Designing a minibinder for RlmH

The target is the 23S rRNA (pseudouridine(1915)-N(3))-methyltransferase RlmH from Clostridiaceae.

Target sequence: MIKILIYEASHHKDPFTKRALAEYSKRLSRIASIRYKKLDNAPNGAIYFCSGGTPLTSPQLATRFAAQLQVGNELHLVLDSPKSDVSETIQLVSLPLTGGTESVLLLEQVYRTFKINHGEPYHK

Starting binder sequence: HDEEFREMFRKILKLLRVLRKYRRRLRHLRRSGGEGSEELELLRERFEILKRVAKILIWIFVEEEEKEKKKDGDKSVEDMEEIIRAIFRAVMEN

Co-folded model of the target and the binder:
């Protein structure tokens, strides 16, 4: 089972956003578990997302995820880090969203990417 | 209670505004005939991802509203639902 660790700024999430995140955790539960971590705990080699990043198609992102999963069974995803020394960042959406919504969007992107990598088994 | 619904309503409205912008960009690119296939594919994917997130947030909003109706009917929340459904529908039709 894959571990997905999402690093984000510490802020409260309203009950509706929490429920949306729980829905994606449920959808992914056969292949992955989701954990949330404080932003400053992100390890070396984590994958960074921000509005100013490079847009990737879902197959391109799937290749990036697969590369990290070859090293271990963990996927470390960082949302909106203030660190400027990250060499590569990926765009989720070109415009900022309200806090917490980016996390839901990230999980939808992850879900779509995993369907591409495992599409035939989940499709059927 | 009401404030939680208002906060989610604002989040859904923001998301729908972004979704509408992507929809317009997608339609414009298709009509202009000058798009690269990669750009069109990226926009199409972004639109679909945003649409799915919008659907889930609206679904949750509606389900929570249904629970509150059974306890205590609230017309202001019903108005919010009507507004977000109308905007979502308009975005899909454009």

All structures and effects on binding described here are inferred by computation, and none is measured.

1. How does K11Y/E38Q/I56H compare with its parent, the starting binder? It scores far below. In helix 1, K11 forms a salt bridge with target D14 and reaches the target's T98–G99 loop; tyrosine hydrogen-bonds to D14 but leaves that loop for target F16. In helix 2, H56 sets a more polar group against target Y24, while position 38 stays peripheral. Either the lost loop contact or the added polarity could be responsible.

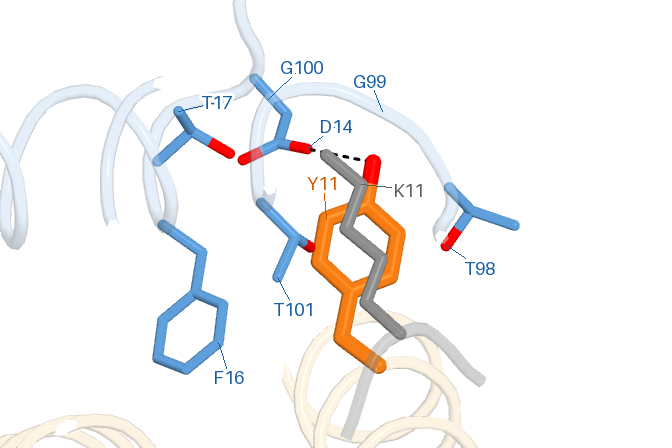
K11Y near target D14, F16, T98 and G99, with the old side chain gray, the new one orange and target residues blue. Throughout, dashed lines are the polar contacts of just the one model drawn; a bond that most other predictions lack is treated as absent in the text.

2. What does I56S/I60Y do in helix 2? The pair scores below the parent. Serine hardly reaches target Y24, where isoleucine rested, and Y60 trades target F16 for E23. Thinner hydrophobic contact with these target rings is a plausible cause.

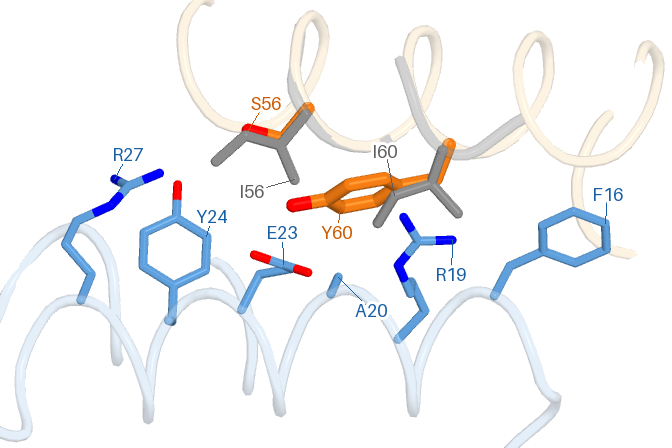
I60Y and I56S beside target F16, R19, A20, E23 and Y24.

3. Does L15P/E45N/F61M make a difference? It scores about level with the parent. N45 preserves glutamate's hydrogen bonds to target S58, suggesting that they need no negative charge. P15 largely withdraws from target L97, and position 61 still only grazes target F16. Proline usually strains a helix, but no net cost shows here.

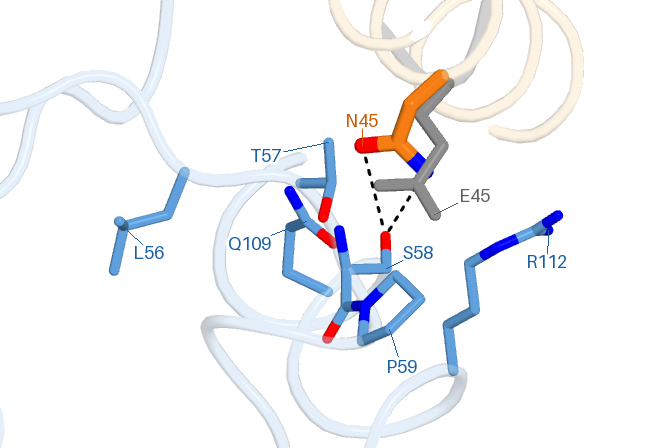
E45N beside target T57 and S58.

4. Where does E4L/R25W/E38K land? This step scores much like the parent. L4 lies against target P15 as glutamate did, W25 gains contact with target L95, and position 38 remains marginal despite its reversed charge. These edge positions appear tolerant.

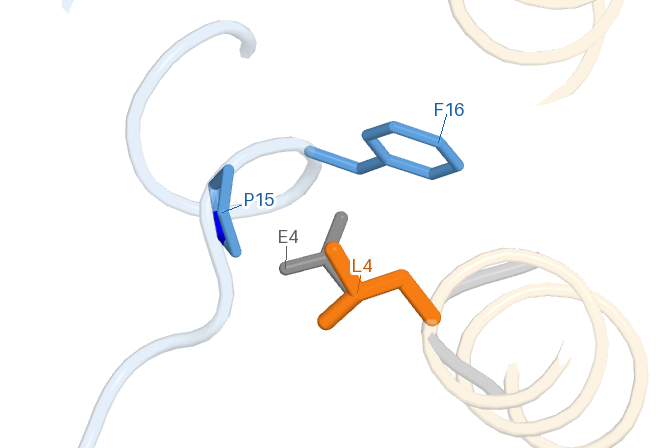
E4L next to target P15 and F16.

5. What follows from E7K/V18I in helix 1? The design scores about even with the parent. K7 removes a negative charge near target D14 but finds no lasting partner, and I18 keeps target L95 while losing L97. The effects may be small or may cancel.

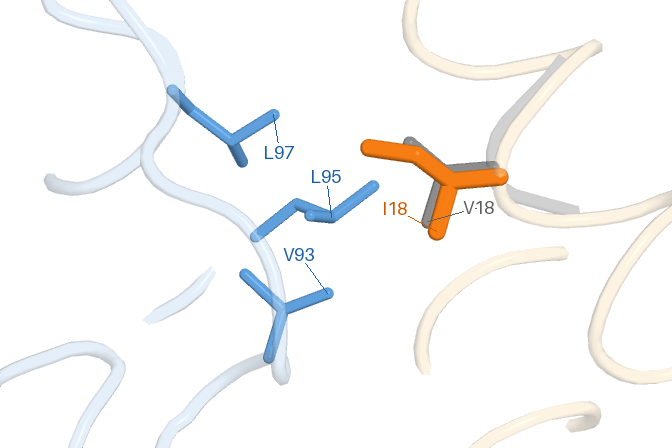
V18I among target V93, L95 and L97.

6. How do the charge reversals K11E/E63K/E64K fare? They score below the parent. Binder E63 and E64, in helix 2, form salt bridges with target R19, which lysines cannot do. E11 hydrogen-bonds to target T98 and T101 but now shares the charge of target D14. Poorer charge matching is the likely explanation.

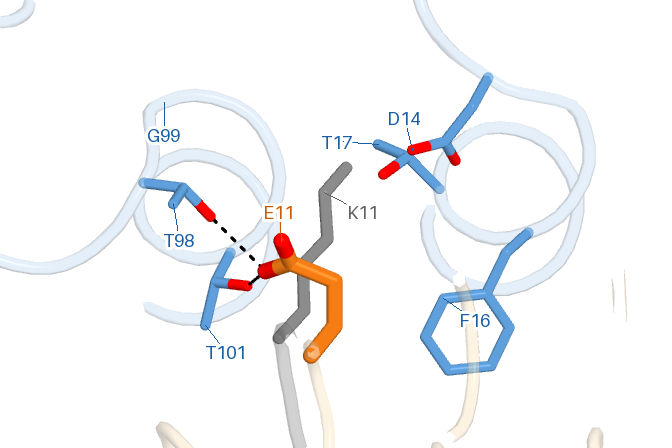
K11E with target D14, T98 and T101.

7. What happens with L50F/R52F/E64D in helix 2? The result scores far below the parent. F50 adds target V93 to leucine's contact with L105, F52 keeps target E108 and adds Y24 and R27, and D64 retains the bridge to target R19. Meanwhile, binder V18 loses target L95 and L97, so the new rings may disturb the neighboring fit.

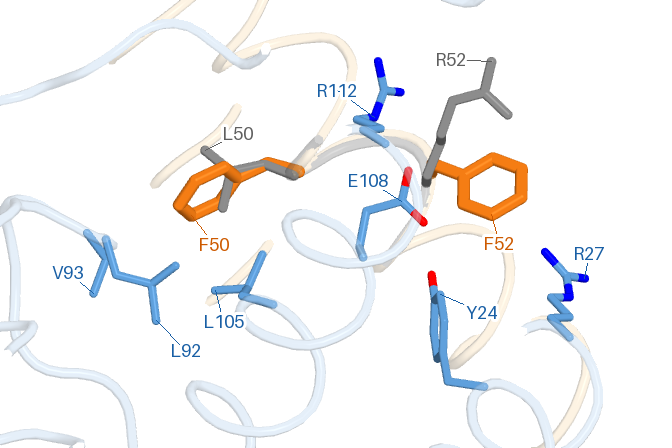
R52F and L50F amid target Y24, R27, V93, L105 and E108.

8. Is the design any different with E7V/L15I/E48N? It scores roughly the same as the parent. V7 touches target D14 without glutamate's repulsion, I15 reaches target T101 as well as L97, and N48 drops a faint contact with target R112. Binder V18 and Y22 lose some hydrophobic contact, perhaps offsetting any benefit.

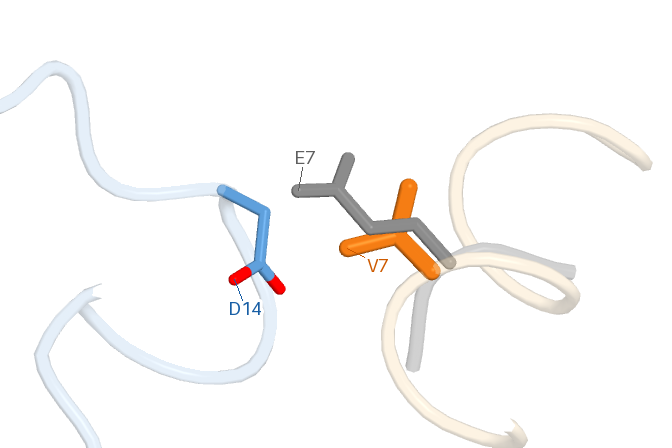
E7V beside target D14.

9. What comes of K14N/R46K/I49A? It scores above the parent and is carried forward. In helix 1, position 14 shifts its hydrogen bond from the backbone of target P96 to that of T98. In helix 2, K46 loses arginine's bond to target L56, keeps those to L92 and Q109, and settles against L92. A49 gives up most of isoleucine's contact with target L105, E108 and R112. Smaller side chains may seat more easily, but no single replacement can take the credit.

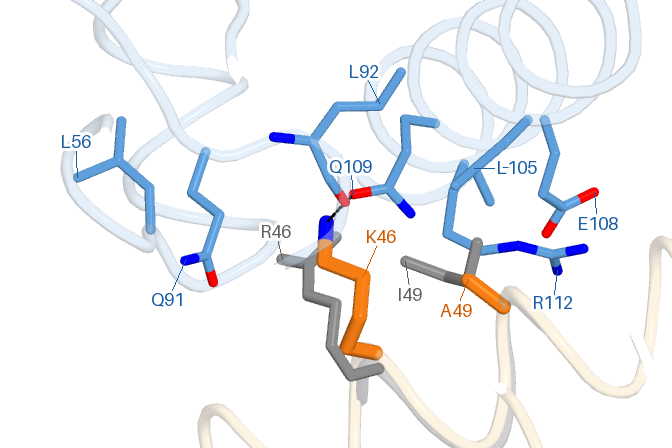
R46K and I49A facing target L56, L92, L105, Q109 and R112.

10. How does the new parent respond to E4I/K46R? The variant scores on a par with it. Position 4 moves from target P15 to F16, and the restored arginine bonds to the backbone of target L56 in place of L92, keeping Q109. Either base seems to serve, so lysine alone probably does not explain the previous gain.

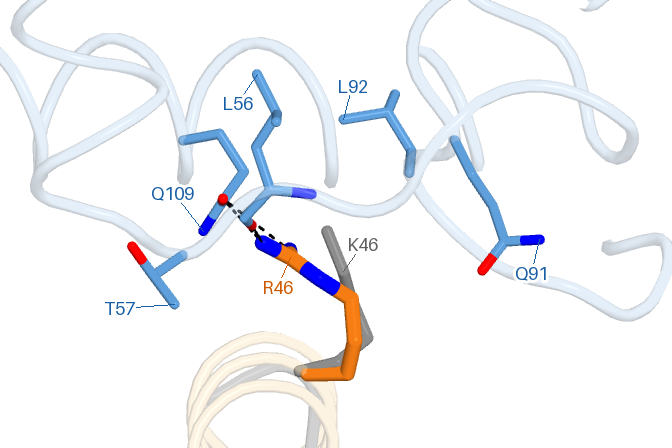
K46R near target L56, L92 and Q109.

11. What is the effect of R52N/I60V/F61M in helix 2? This combination scores below the parent. N52 replaces a salt bridge to target E108 with a hydrogen bond. V60 keeps isoleucine's partners with a smaller side chain, and M61 loses the contact F61 makes with target F16 in this parent. Both weaker charge pairing and reduced hydrophobic coverage could contribute.

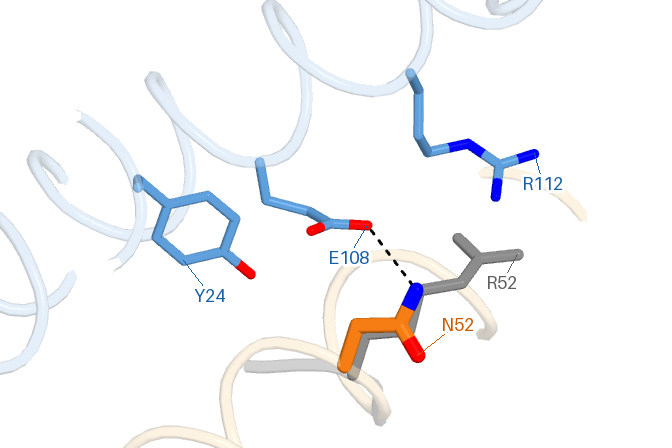
R52N with target Y24, E108 and R112.

12. Where does L50F/I60F/E63H leave the design? It scores far below the parent. F60 no longer meets target F16, and H63 forfeits the salt bridge to target R19. F50 touches target V93 and L105 just as leucine does in this parent, so its bulk wins no new partner and may cause crowding.

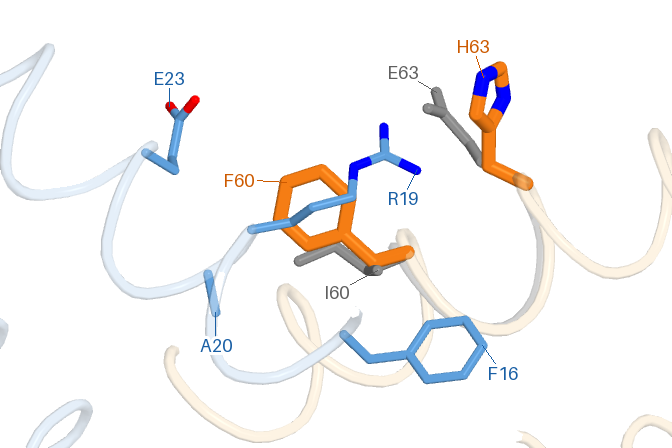
I60F and E63H near target F16, R19, A20 and E23.

13. Does E45D/K46R/A49Q, in helix 2, shift the balance? The step scores about level with the parent. D45 keeps the bonds to target S58 and adds a salt bridge to R112, R46 regains target L56, and Q49 reaches beyond alanine to hydrogen-bond with target S58 and Q109. The added bonds may only repay the cost of removing water from these polar groups.

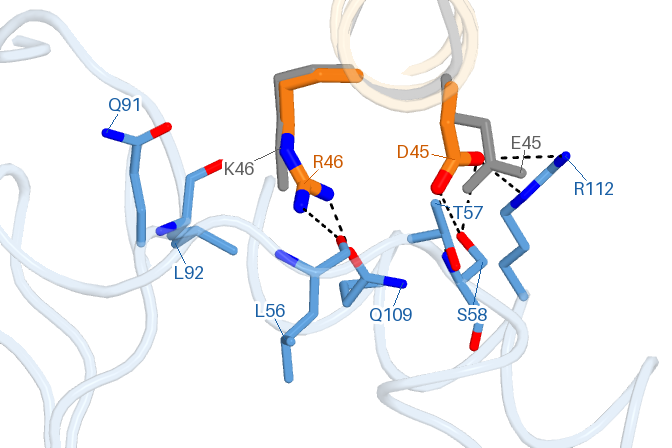
E45D and K46R among target L56, S58, L92, Q109 and R112.

14. How does F5D/E64I turn out? It scores close to the parent. Both positions lose most or all of their contact with target F16, and I64 cannot bridge to target R19. Binder K11, I12 and L57 now meet that phenylalanine, which may compensate.

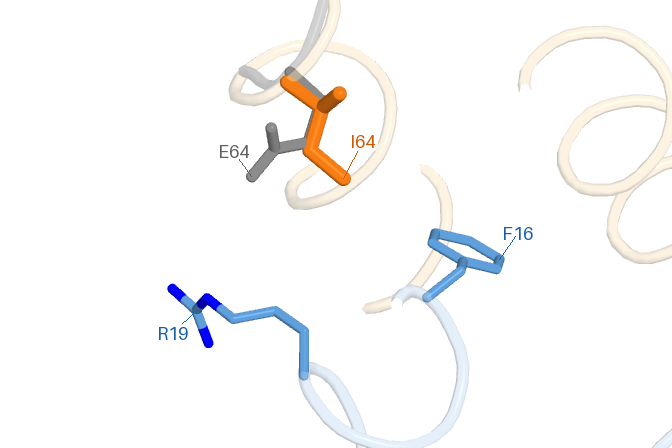
E64I beside target F16 and R19.

15. What does K11H/E45D bring? It scores above the parent and takes its place. H11 gives up lysine's salt bridge to target D14, instead hydrogen-bonding to target T98 and resting against T98 and G99. The shorter D45 holds on to target S58, while binder K46 gains bonds to the backbone of target L56 and Q91, and binder N14 switches to target P96. A closer fit to these loops may explain the gain, though neither replacement is tested alone.

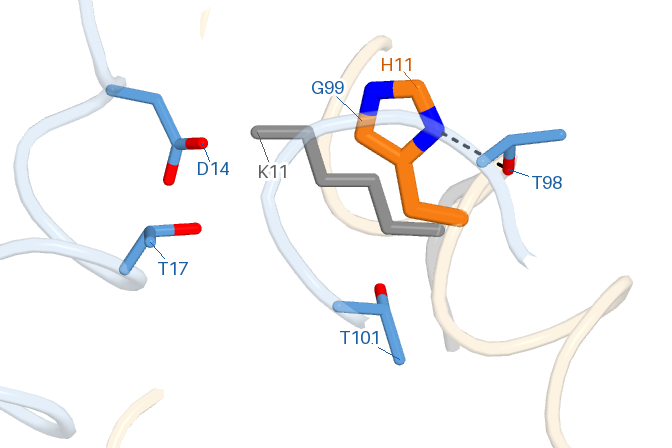
K11H near target D14, T17, T98 and G99.

16. How does I56S/I60P compare with this parent? It scores below. S56 only brushes target Y24, and P60 loses target A20. Binder E63 also loses its bridge to target R19. Reduced hydrophobic contact is again a likely cause, possibly compounded by proline distorting this part of helix 2.

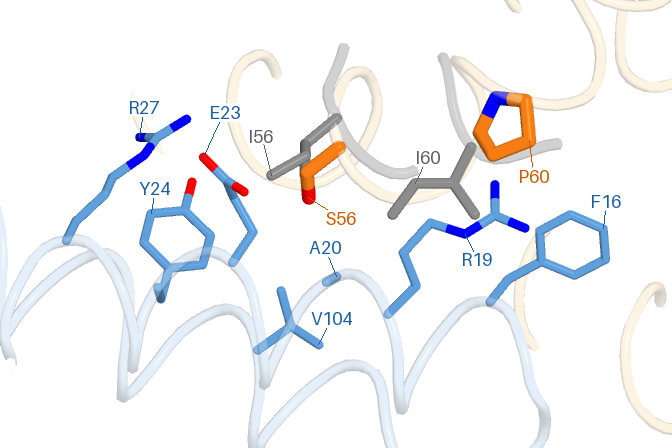
I56S and I60P opposite target F16, R19, A20 and Y24.

17. What results from F5L/L50W/E63W? The design scores far below the parent. L5 retains target F16, but W63 loses the salt bridge to target R19, and W50 leaves target V93 to spread over L92, L105, E108 and Q109. Every aromatic tried at position 50 accompanies a large drop, suggesting limited room, although other replacements are always present.

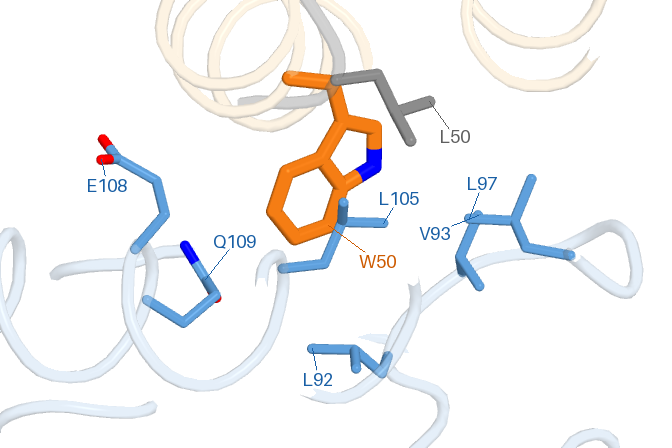
L50W among target L92, V93, L105, E108 and Q109.

18. How does L15R/Y22L/L57F fare? It scores far below the parent. In helix 1, L22 touches target L95 but loses tyrosine's contact with V93 and its hydrogen bonds to S94. R15 adds a hydrogen bond to target T101 while bringing charge into a leucine's place. In helix 2, F57 presses against target T17, A20 and V104, where leucine made little contact. Lost bonds, buried charge and crowding are all possible causes.

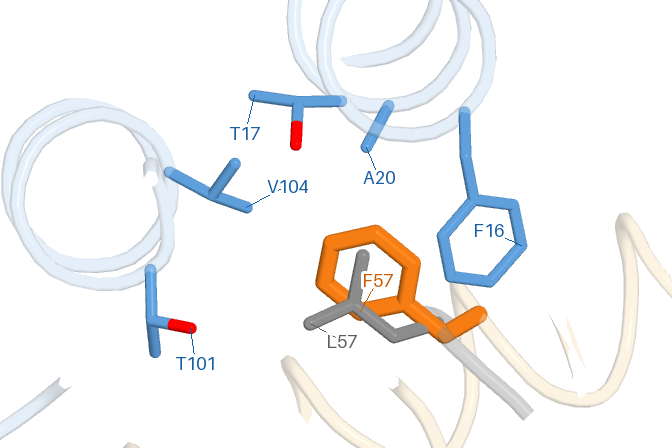
L57F with target T17, A20 and V104.

The best design carries K11H/K14N/E45D/R46K/I49A, from steps 9 and 15. It scores above the start, and its interface is predicted with confidence.

Final binder sequence: HDEEFREMFRHILNLLRVLRKYRRRLRHLRRSGGEGSEELELLRDKFEALKRVAKILIWIFVEEEEKEKKKDGDKSVEDMEEIIRAIFRAVMEN

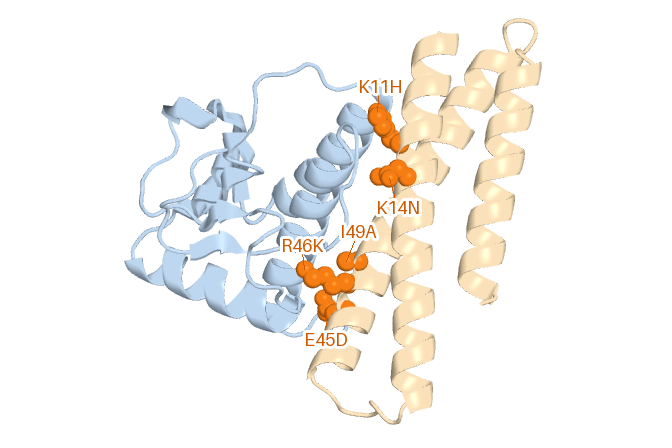
The final complex, with the target pale blue, the binder pale orange and side chains that differ from the start as orange spheres.

Because replacements come in groups, preferences at single positions are inferences. In binder helix 1, the predictions favor histidine at 11 and asparagine at 14 along the target's P96–G99 loop, nonpolar residues at 8, 15 and 18, and tyrosine at 22 bonding to target S94.

In binder helix 2, they favor a hydrogen-bond acceptor such as aspartate at 45 for target S58, and lysine or arginine at 46 for the target's loop backbone; alanine suffices at 49. Aliphatic L50 and V53 cover target L105, while I56 and I60 cover target Y24 and F16. Binder R52 and E63 supply opposite charges for target E108 and R19.

The predictions disfavor aromatics at binder positions 50 and 60, small or polar substitutes for I56, shrinking I60, and removing Y22, R52 or the acid at 63. They favor side chains that fit the available space over bulkier ones that merely touch more of the target.